# Side-chain swaps in a minibinder against SigW

The target is the ECF RNA polymerase sigma factor SigW from Eubacteriales.

Target sequence: MLASIFKNRKDVPDTETLIDLYGNDVLRICMYYMKNKDDAEDAFQDVFVKIHKNKSQYEAKASIKTWITRIAINTCKDILKSSWNKKTTYLDGNISDELIYHDEVSLGDEVYEAIQSLSDIYKEVIFLKYYNDMTAKEISAITGASESAINSRILRAKTELRNILTQKGIDISG

Starting minibinder: DITEKMIDTMKDVNRIRMALVFYELFLPDPEDNPTYKKLKKKKEELEKEAKRYWKLWLKEKKQ

Folding the sequences together gives this model.
């Protein structure tokens, strides 16, 4: 219940505490949008600079997690507006030696490819919902779409993913 | 290189997370699946490692 501890507070923890609590979330977002290691590292640093710069302006209209996530996504999107490259570092490269013997990891690669074939609005809601553990309400606050629209996008994205994976011969009869 | 360790460890986390998403999207009770539980536990271990690396990275940037 860590987010609820800070709900309705104007006192935001210091930047070091926020990094400790949300650093994995921010790094995941940076790697989702950025094309290489150096850009992801720069974005990661930029996000926490912006959090530090703006924390006195936090108004508790949303949870701290939602606020940080919005800053991270906006930072990455601003960087991309100055760049033509759309490749990401999220899963680039070969399977590591750590994971090479986990057969279920190759299933994840098929799922990732299917997600990448979706339209941008469907990709975004899947990323926020399943990779960042966000509720439809939180996604609504980040994207500006209504909760109803977010729920509809999630359902449509799941249907399309089912069709794509079935066409690849992957059994999803659960 | 601490930056490389930070990024590479998180790539491993991300790859496991992709596999977990399959179970979460399409199975009614993923927490009952032994493979899902095994992967989730491995993901949690790697998340702790990733956090250790970016905390070291942060200390280097402060110096």
């Amino acid at each position: 219940m860590l987010a609820s501890i800070f709900k309705n507070r104007k006192d935001v923890p210091d930047t070091e505490t926020l990094i400790d609590l949300y650093g994995n979330d921010v790094l995941r977002i940076c790697m989702y949008y950025m094309k290489n290691k150096d850009d992801a590292e720069d974005a990661f640093q930029d996000v926490f600079v912006k959090i530090h710069k703006n924390k006195s302006q936090y108004e508790a209209k949303a949870s701290i997690k939602t606020w940080i996530t919005r800053i991270a996504i906006n930072t990455c999107k601003d960087i991309l507006k100055s760049s033509w490259n759309k490749k990401t570092t999220y899963l680039d490269g070969n399977i590591s030696d750590e994971l090479i013997y986990h057969d279920e990891v190759s299933l994840g690669d098929e799922v990732y490819e299917a997600i990448q074939s979706l339209s941008d609005i469907y990709k975004e809601v899947i990323f926020l919902k399943y990779y960042n553990d966000m509720t439809a309400k939180e996604i609504s606050a980040i994207t500006g779409a209504s909760e109803s629209a977010i729920n509809s996008r999630i359902l449509r994205a799941k249907t399309e993913l089912r069709n794509i994976l079935t066409q690849k011969g992957i059994d999803i009869s659960g | 290189d601490i930056t490389e360790k930070m990024i590479d460890t998180m790539k491993d986390v991300n790859r496991i997370r992709m596999a977990l998403v399959f179970y979460e999207l399409f199975l009614p009770d993923p927490e009952d699946n032994p493979t899902y539980k095994k992967l989730k536990k491995k993901k949690e271990e790697l998340e702790k490692e990733a956090k250790r690396y970016w905390k070291l990275w942060l200390k280097e940037k402060k110096q």

The structures and all effects on binding described here are a model's predictions, plausible but not measured.

## Asp12Arg/Met18Trp

With Asp12Arg/Met18Trp, both in the binder's first helix, the modelled interface is about as good as before. Asp12 hydrogen-bonds to target Ser96, whereas Arg12 finds no stable partner. Met18 lies among target Tyr90, Leu91, Gly108, Tyr112 and Tyr131. The larger indole keeps the last two, reaches Ile115, Ile126 and Phe127, and hydrogen-bonds to Asp92. Gains and losses may cancel, and the starting design remains the parent.

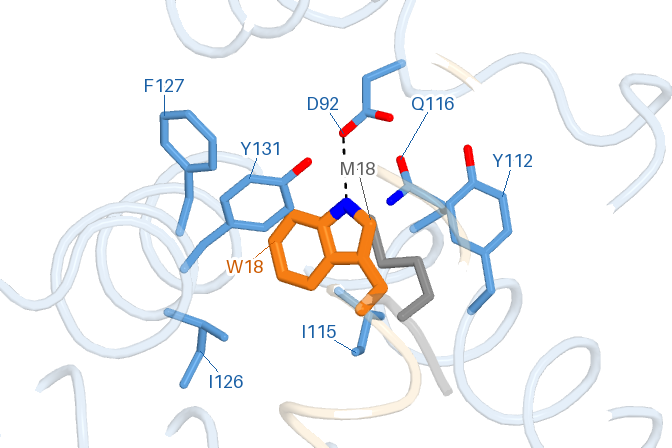
Met18Trp near target Asp92, Tyr112, Ile115 and Tyr131, with the old side chain gray, the new one orange and the target's residues blue. Each close-up shows one of several predicted models, with close polar atoms joined by dashes; only those that persist from model to model count as bonds in the text.

## Met6Lys/Met18Ala/Phe26Leu

Met6Lys/Met18Ala/Phe26Leu brings a large predicted loss. Residue 6 trades packing against target Leu27 and Phe44 for a salt bridge to Glu41. Ala18 no longer reaches target Tyr90, Leu91 or Tyr131, and Leu26, at the end of the first helix, lets go of Leu161 and Leu165. Hydrophobic contact thins in three places, probably by more than one ion pair can repay.

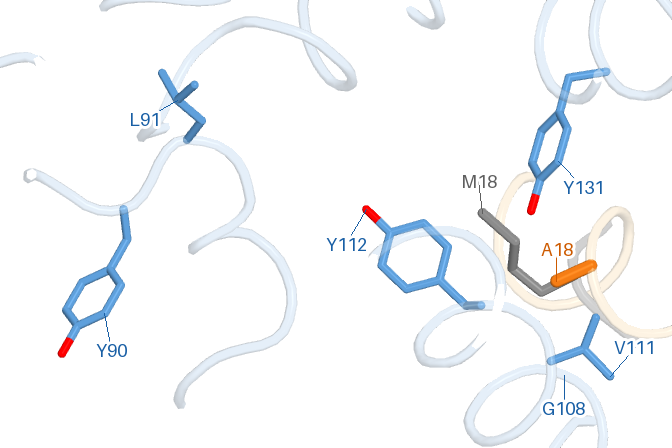
Met18Ala with target Gly108, Val111, Tyr112 and Tyr131.

## Arg17Pro/Phe26Leu/Leu46Gln

On making Arg17Pro/Phe26Leu/Leu46Gln, the modelled interface deteriorates sharply and the binder shifts position. Pro17 loses the arginine's hydrogen bond to the backbone of target Tyr131, and proline is liable to distort a helix. Leu26 retains only target Arg162 from the phenylalanine's pocket. Leu46, in the second helix, only grazed the target, so the other two swaps are likelier causes.

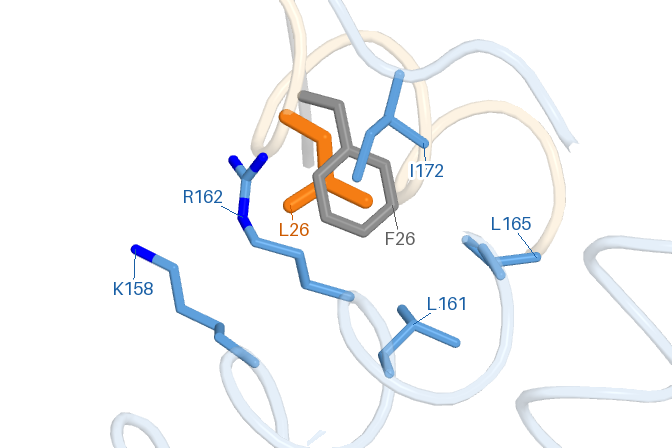
Phe26Leu with target Leu161, Arg162, Leu165 and Ile172.

## Leu25Phe/Leu39Arg

The Leu25Phe/Leu39Arg mutant is predicted to be harmful. Phe25 keeps the leucine's contacts with target Tyr130 and Lys158 and adds Ile126 and Leu161. Arg39 still lies against target Glu104 and now hydrogen-bonds to its backbone. These local gains do not explain the result, though binder Asp12 and Asn14 lose contacts elsewhere.

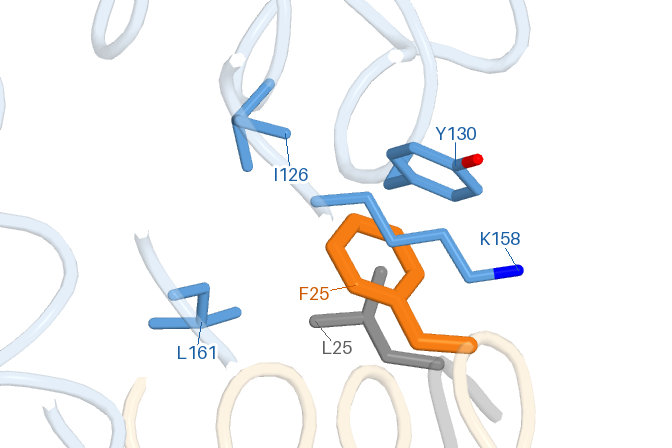
Leu25Phe with target Ile126, Tyr130, Lys158 and Leu161.

## Phe22Tyr/Trp54Ile

With Phe22Tyr/Trp54Ile the modelled interface improves. Phe22 sits in a hydrophobic patch that includes target Leu107, Ile170 and Ile172. Tyrosine keeps these three, gives up Val111 and Leu165, and hydrogen-bonds to the backbone of Asp171 and Ile172. A ring with a polar tip seems well suited to a greasy site edged by a loop.

In the second helix, Ile54 lacks the tryptophan's hydrogen bond to target Asn24 and its contacts with Ile19 and Asp20, but stays against Gly23 and Phe44 and picks up Leu27. Either swap could be responsible, and both pass into the new parent.

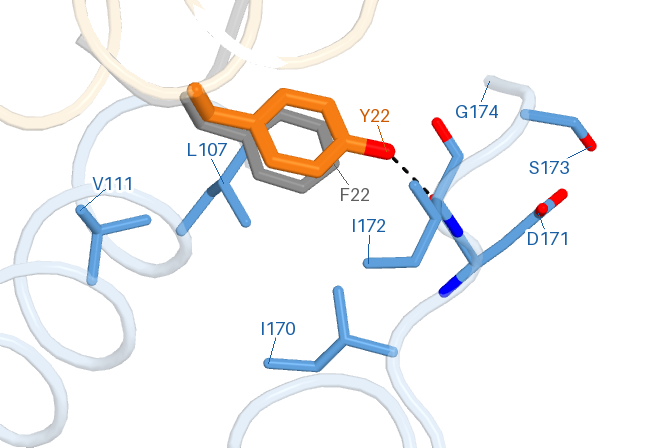
Phe22Tyr with target Leu107, Ile170, Asp171 and Ile172.

## Arg17Lys/Leu58Phe

Arg17Lys/Leu58Phe is predicted to be harmless, but offers no gain. Lys17 preserves the arginine's salt bridge to target Asp133 and its packing against Tyr131, while losing a hydrogen bond to the Tyr130 backbone. Near the binder's C-terminus, Phe58 spreads from target Ile19 onto Thr15 and Glu16. The parent is retained.

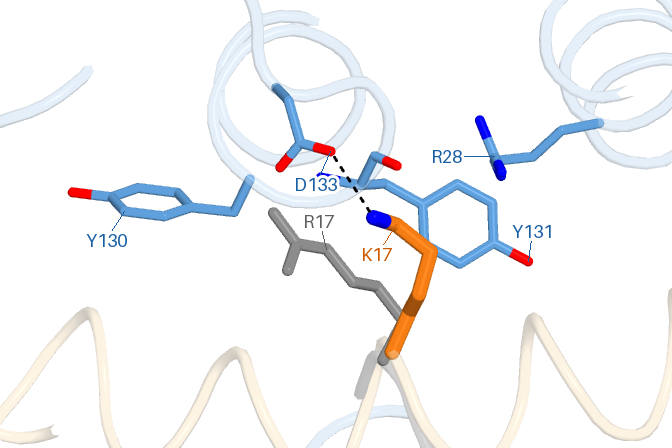
Arg17Lys with target Arg28, Tyr131 and Asp133.

## Met10His/Met18Phe/Lys61Tyr

A large predicted loss follows Met10His/Met18Phe/Lys61Tyr. His10 keeps the methionine's neighbours and hydrogen-bonds to target Asn24, and Phe18 adds packing against Val111 and Ile115. Tyr61 rests on target Gln45 but cannot replace the lysine's salt bridge to Glu41. That missing charge may matter, as may the fit of three new rings, but the contacts hardly account for so large a drop.

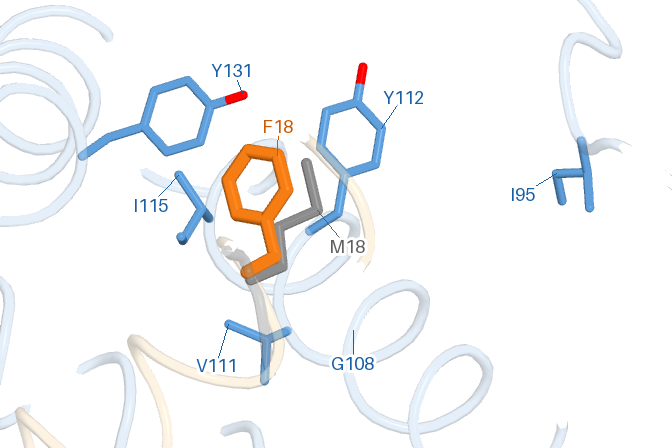
Met18Phe with target Val111, Tyr112, Ile115 and Tyr131.

## Ile7Leu/Met18Leu/Lys51Gln

The modelled interface deteriorates with Ile7Leu/Met18Leu/Lys51Gln, conservative as the swaps look. Leu7 keeps target Met31 and Lys37, Leu18 adds Val111 to the methionine's contacts, and Gln51 hydrogen-bonds to the backbone of Ile19 as well as Asp20. The trouble may lie farther off, where binder Tyr22 loses its bond to target Asp171 and Phe26 comes away from Ile172.

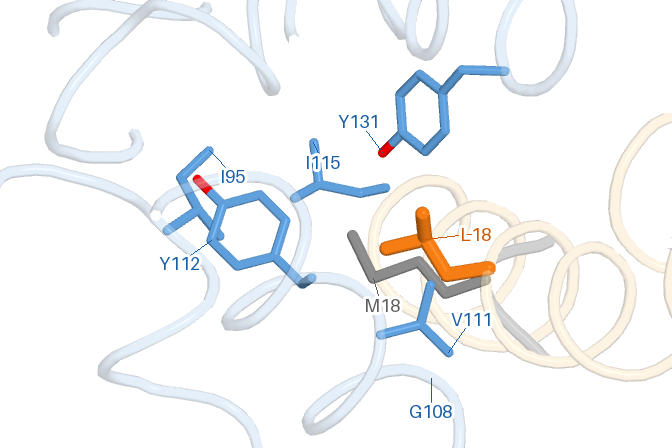
Met18Leu with target Gly108, Val111, Tyr112 and Tyr131.

## Met10Gln/Glu47Gln/Trp57Tyr

Met10Gln/Glu47Gln/Trp57Tyr gives a predicted loss. Gln10 hydrogen-bonds to target Asn24 while staying against Leu27 and Met31, and residue 47 keeps its backbone bond to Asn24. Tyr57 covers target Glu41, Phe44 and Gln45 as the tryptophan does, with an added bond to Gln45. Little here explains the loss, although binder Met6 slips off target Phe44.

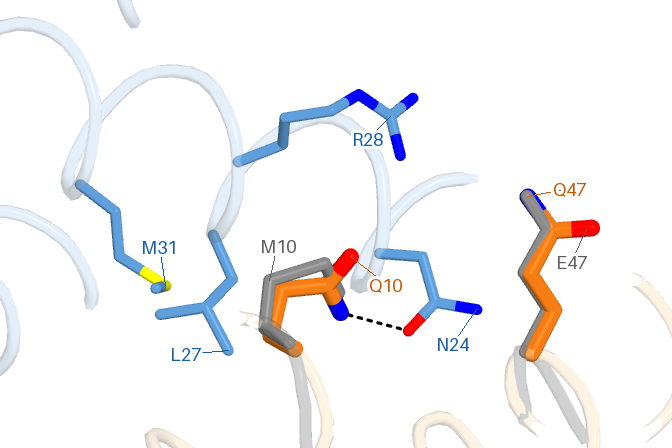
Met10Gln and Glu47Gln with target Asn24, Leu27, Arg28 and Met31.

## Met10Glu/Met18Thr/Val21Thr

Met10Glu/Met18Thr/Val21Thr is predicted to be helpful. Glu10 still packs against target Leu27 and Met31, and it adds a hydrogen bond to Asn24 and a salt bridge to Arg28, which neither histidine nor glutamine made. Thr18 sits against target Val111 and Tyr112 and hydrogen-bonds to Tyr131, while Thr21 keeps only Tyr130 of the valine's partners.

Polar groups with well-placed partners plausibly outweigh the lost packing, though the three contributions cannot be separated. This mutant becomes the parent.

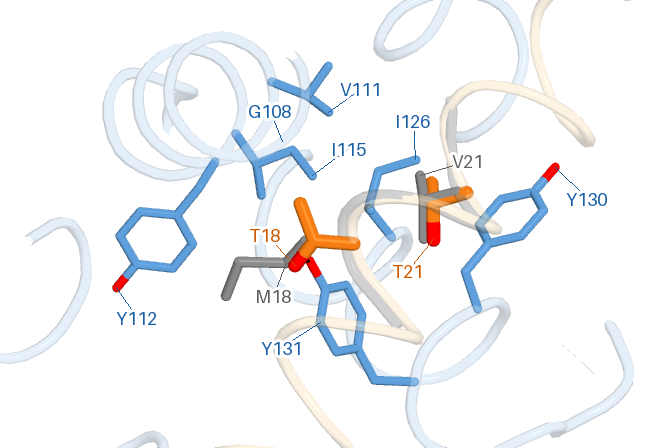
Met18Thr and Val21Thr with target Val111, Tyr112, Tyr130 and Tyr131.

## Arg17Lys/Lys42Glu/Ala50Leu

Adding Arg17Lys/Lys42Glu/Ala50Leu yields a predicted gain. Lys17 holds the salt bridge to target Asp133 and moves the backbone hydrogen bond from Tyr130 to Tyr131, though it lies near the like charge of Arg28. Residue 42 has no lasting target contact before or after. Ala50 offers just a backbone bond to target Asn24, whereas Leu50 packs against Asn24 and Leu27, and nearby binder Glu47 gains hydrogen bonds to Asn24.

Since Arg17Lys brought no gain in its earlier pairing, the filling of space by Leu50 is an attractive, unproven explanation. All three swaps are carried forward.

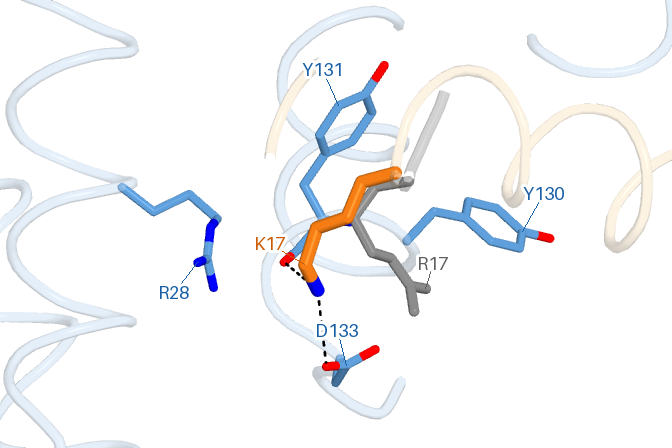
Arg17Lys with target Arg28, Tyr130, Tyr131 and Asp133.

## Met6His/Arg15Asp/Glu47Gln

Met6His/Arg15Asp/Glu47Gln is predicted to be very harmful. His6 gains a hydrogen bond to target Asn24 but leaves Phe44, and residue 15 moves from target Tyr101 to Ile100. Gln47 loses everything the glutamate has in the parent, namely its bonds to target Asn24 and a salt bridge to Arg28. Binder Glu10 and Lys17 also stop packing against Arg28, suggesting that the whole cluster has loosened.

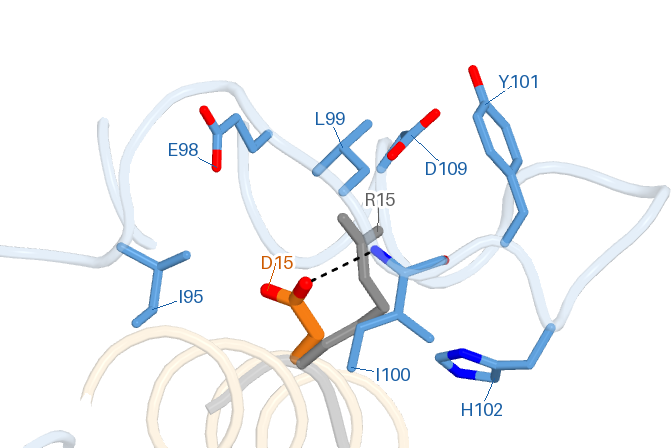
Arg15Asp with target Glu98, Ile100, Tyr101 and Asp109.

## Val13Ile/Arg15Gln

Val13Ile/Arg15Gln leaves the modelled interface no better or worse, and the parent stands. Residue 13 merely brushes target Arg28 in either form. Gln15 gives up the arginine's packing against target Tyr101 and just skims Leu99, so that packing appears dispensable.

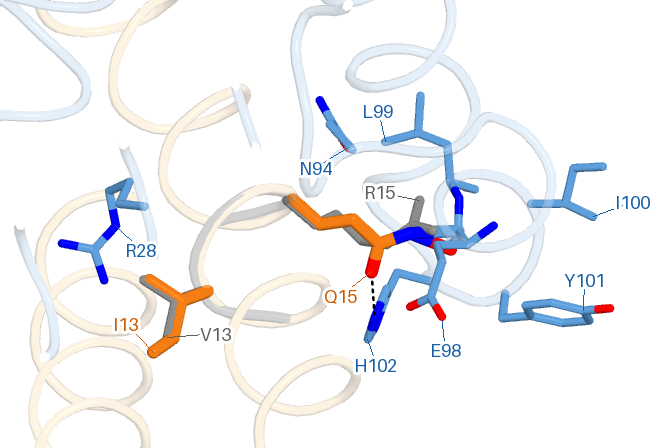
Arg15Gln and Val13Ile with target Arg28, Leu99 and Tyr101.

## Arg15Gln/Lys38Arg/Trp57Tyr

There is no predicted gain or loss from Arg15Gln/Lys38Arg/Trp57Tyr, so it is not kept. Gln15 again makes only glancing contacts. Arg38 forms a salt bridge to target Glu104 that the lysine lacks, while binder Thr3 and Glu4 lose their partners. Tyr57 preserves the tryptophan's packing and its bond to target Glu41 and adds one to Gln45, suggesting that either ring can serve.

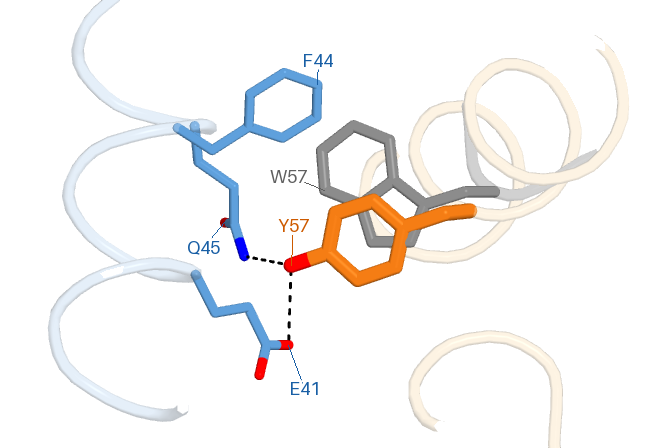
Trp57Tyr with target Glu41, Phe44 and Gln45.

## Ala19Val/Lys55Arg

Ala19Val/Lys55Arg is predicted to be neutral, leaving the parent in place. Ala19 has no regular partner, and valine only just reaches target Leu107 and Gly108. Arg55 keeps the lysine's salt bridge to target Asp20 without its packing, so the charge is probably what counts here.

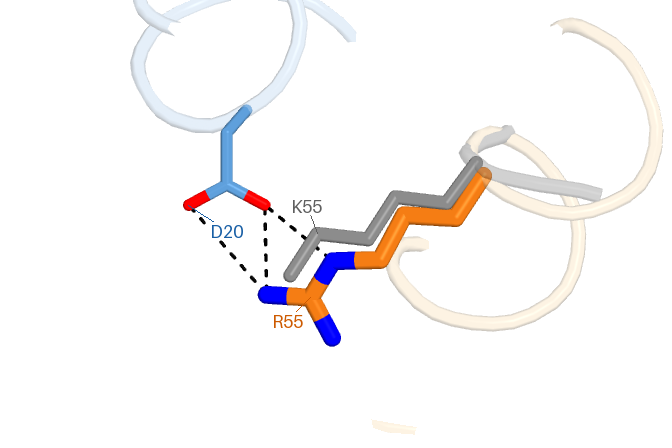
Lys55Arg with target Asp20.

## Glu4Met/Arg15Glu/Leu27Val

With Glu4Met/Arg15Glu/Leu27Val the modelled interface holds roughly level, and the parent is unchanged. Met4 replaces a salt bridge to target Lys37 with packing on the same residue. Glu15 leaves target Tyr101 and hydrogen-bonds to His102. Binder residue 27, in the loop between the helices, loses only a faint touch on target Gly174. Tolerance of glutamate at 15 argues that negative charge alone does not explain the loss in the Asp15 mutant.

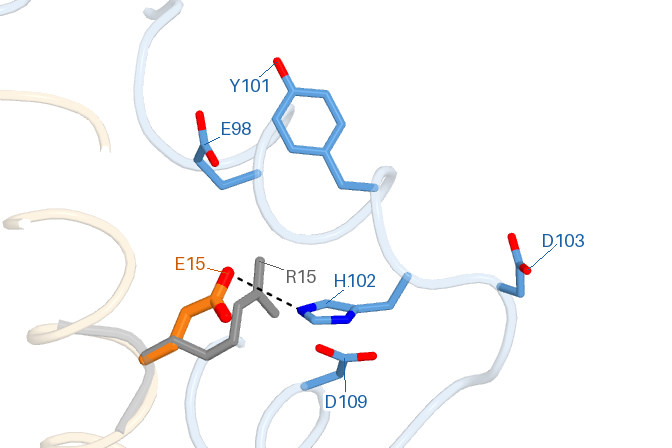
Arg15Glu with target Glu98, Tyr101 and His102.

## Glu10Met/Thr18Gln/Tyr22Phe

The modelled interface deteriorates badly with Glu10Met/Thr18Gln/Tyr22Phe. Met10 packs well but has no salt bridge to target Arg28. Gln18 stays against target Tyr112 and Tyr131 without the threonine's hydrogen bond, and Phe22 gains packing against Ile170 and Ile172 but cannot bond to the Asp171 backbone. Three polar links vanish while much of the packing survives, which suggests that they matter as a group.

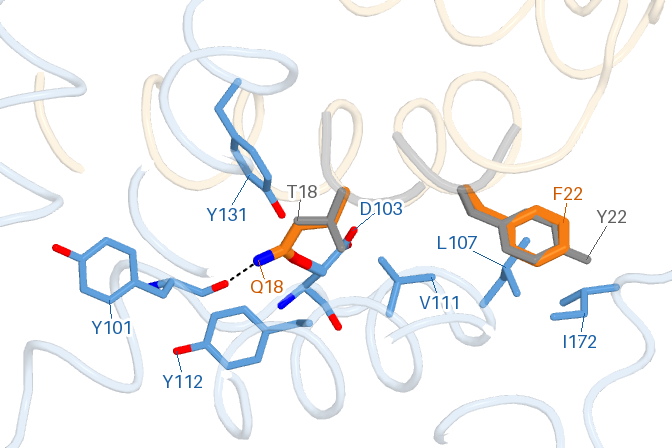
Thr18Gln and Tyr22Phe with target Leu107, Val111, Tyr112, Tyr131 and Ile172.

## Ile7Leu/Val13Ile

Ile7Leu/Val13Ile is predicted to be harmless, with no advantage over the parent. Leu7 keeps the isoleucine's contacts with target Met31 and Lys37 and adds Leu27, while Ile13 remains at the fringe of Arg28. Leu7 therefore seems an unlikely cause of the loss in the earlier mutant that carried it.

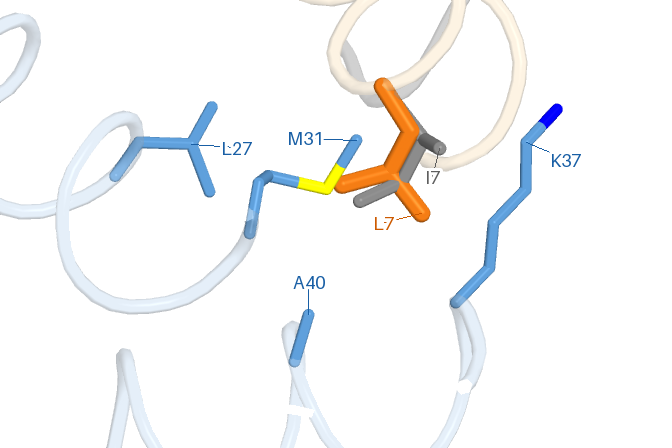
Ile7Leu with target Leu27, Met31 and Lys37.

## What SigW wants from a binder

The best design carries Met10Glu/Arg17Lys/Met18Thr/Val21Thr/Phe22Tyr/Lys42Glu/Ala50Leu/Trp54Ile. Its interface is modelled with confidence and represents a large predicted gain over the start.

Final sequence: DITEKMIDTEKDVNRIKTALTYYELFLPDPEDNPTYKKLKKEKEELEKELKRYIKLWLKEKKQ

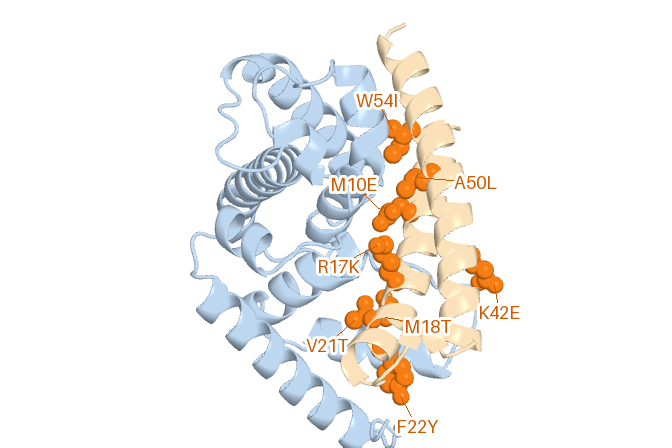
The final complex, with the target pale blue, the binder pale orange and the side chains that differ from the start as orange spheres.

On the target's N-terminal helices, the predictions favor hydrophobic cover for Leu27, Met31 and Phe44, supplied by binder Met6, Ile7, Leu50 and Ile54, with tryptophan or tyrosine at 57. They also favor complementary charges around that patch: binder Glu10 and Glu47 for target Arg28, a basic residue at 55 for Asp20, and Lys61 for Glu41.

On the target's C-terminal part, they favor packing combined with well-placed polar groups. Binder Thr18 bonds to target Tyr131, Tyr22 reaches the Asp171 backbone, and lysine or arginine at 17 pairs with Asp133. Binder Leu25 rests on target Tyr130 and Lys158, and the Phe26 ring sits among Leu161, Arg162, Leu165 and Ile172. Binder positions 13, 15 and 19 appear more forgiving.

The predictions argue against proline at 17, a smaller side chain at 26, a polar one at 6, and removing the charge at 47, although each was tried only alongside other swaps. Extra contact is not enough in itself: the mutants with phenylalanine at 18 or 25 pack against more of the target at those sites and are still predicted to bind less well.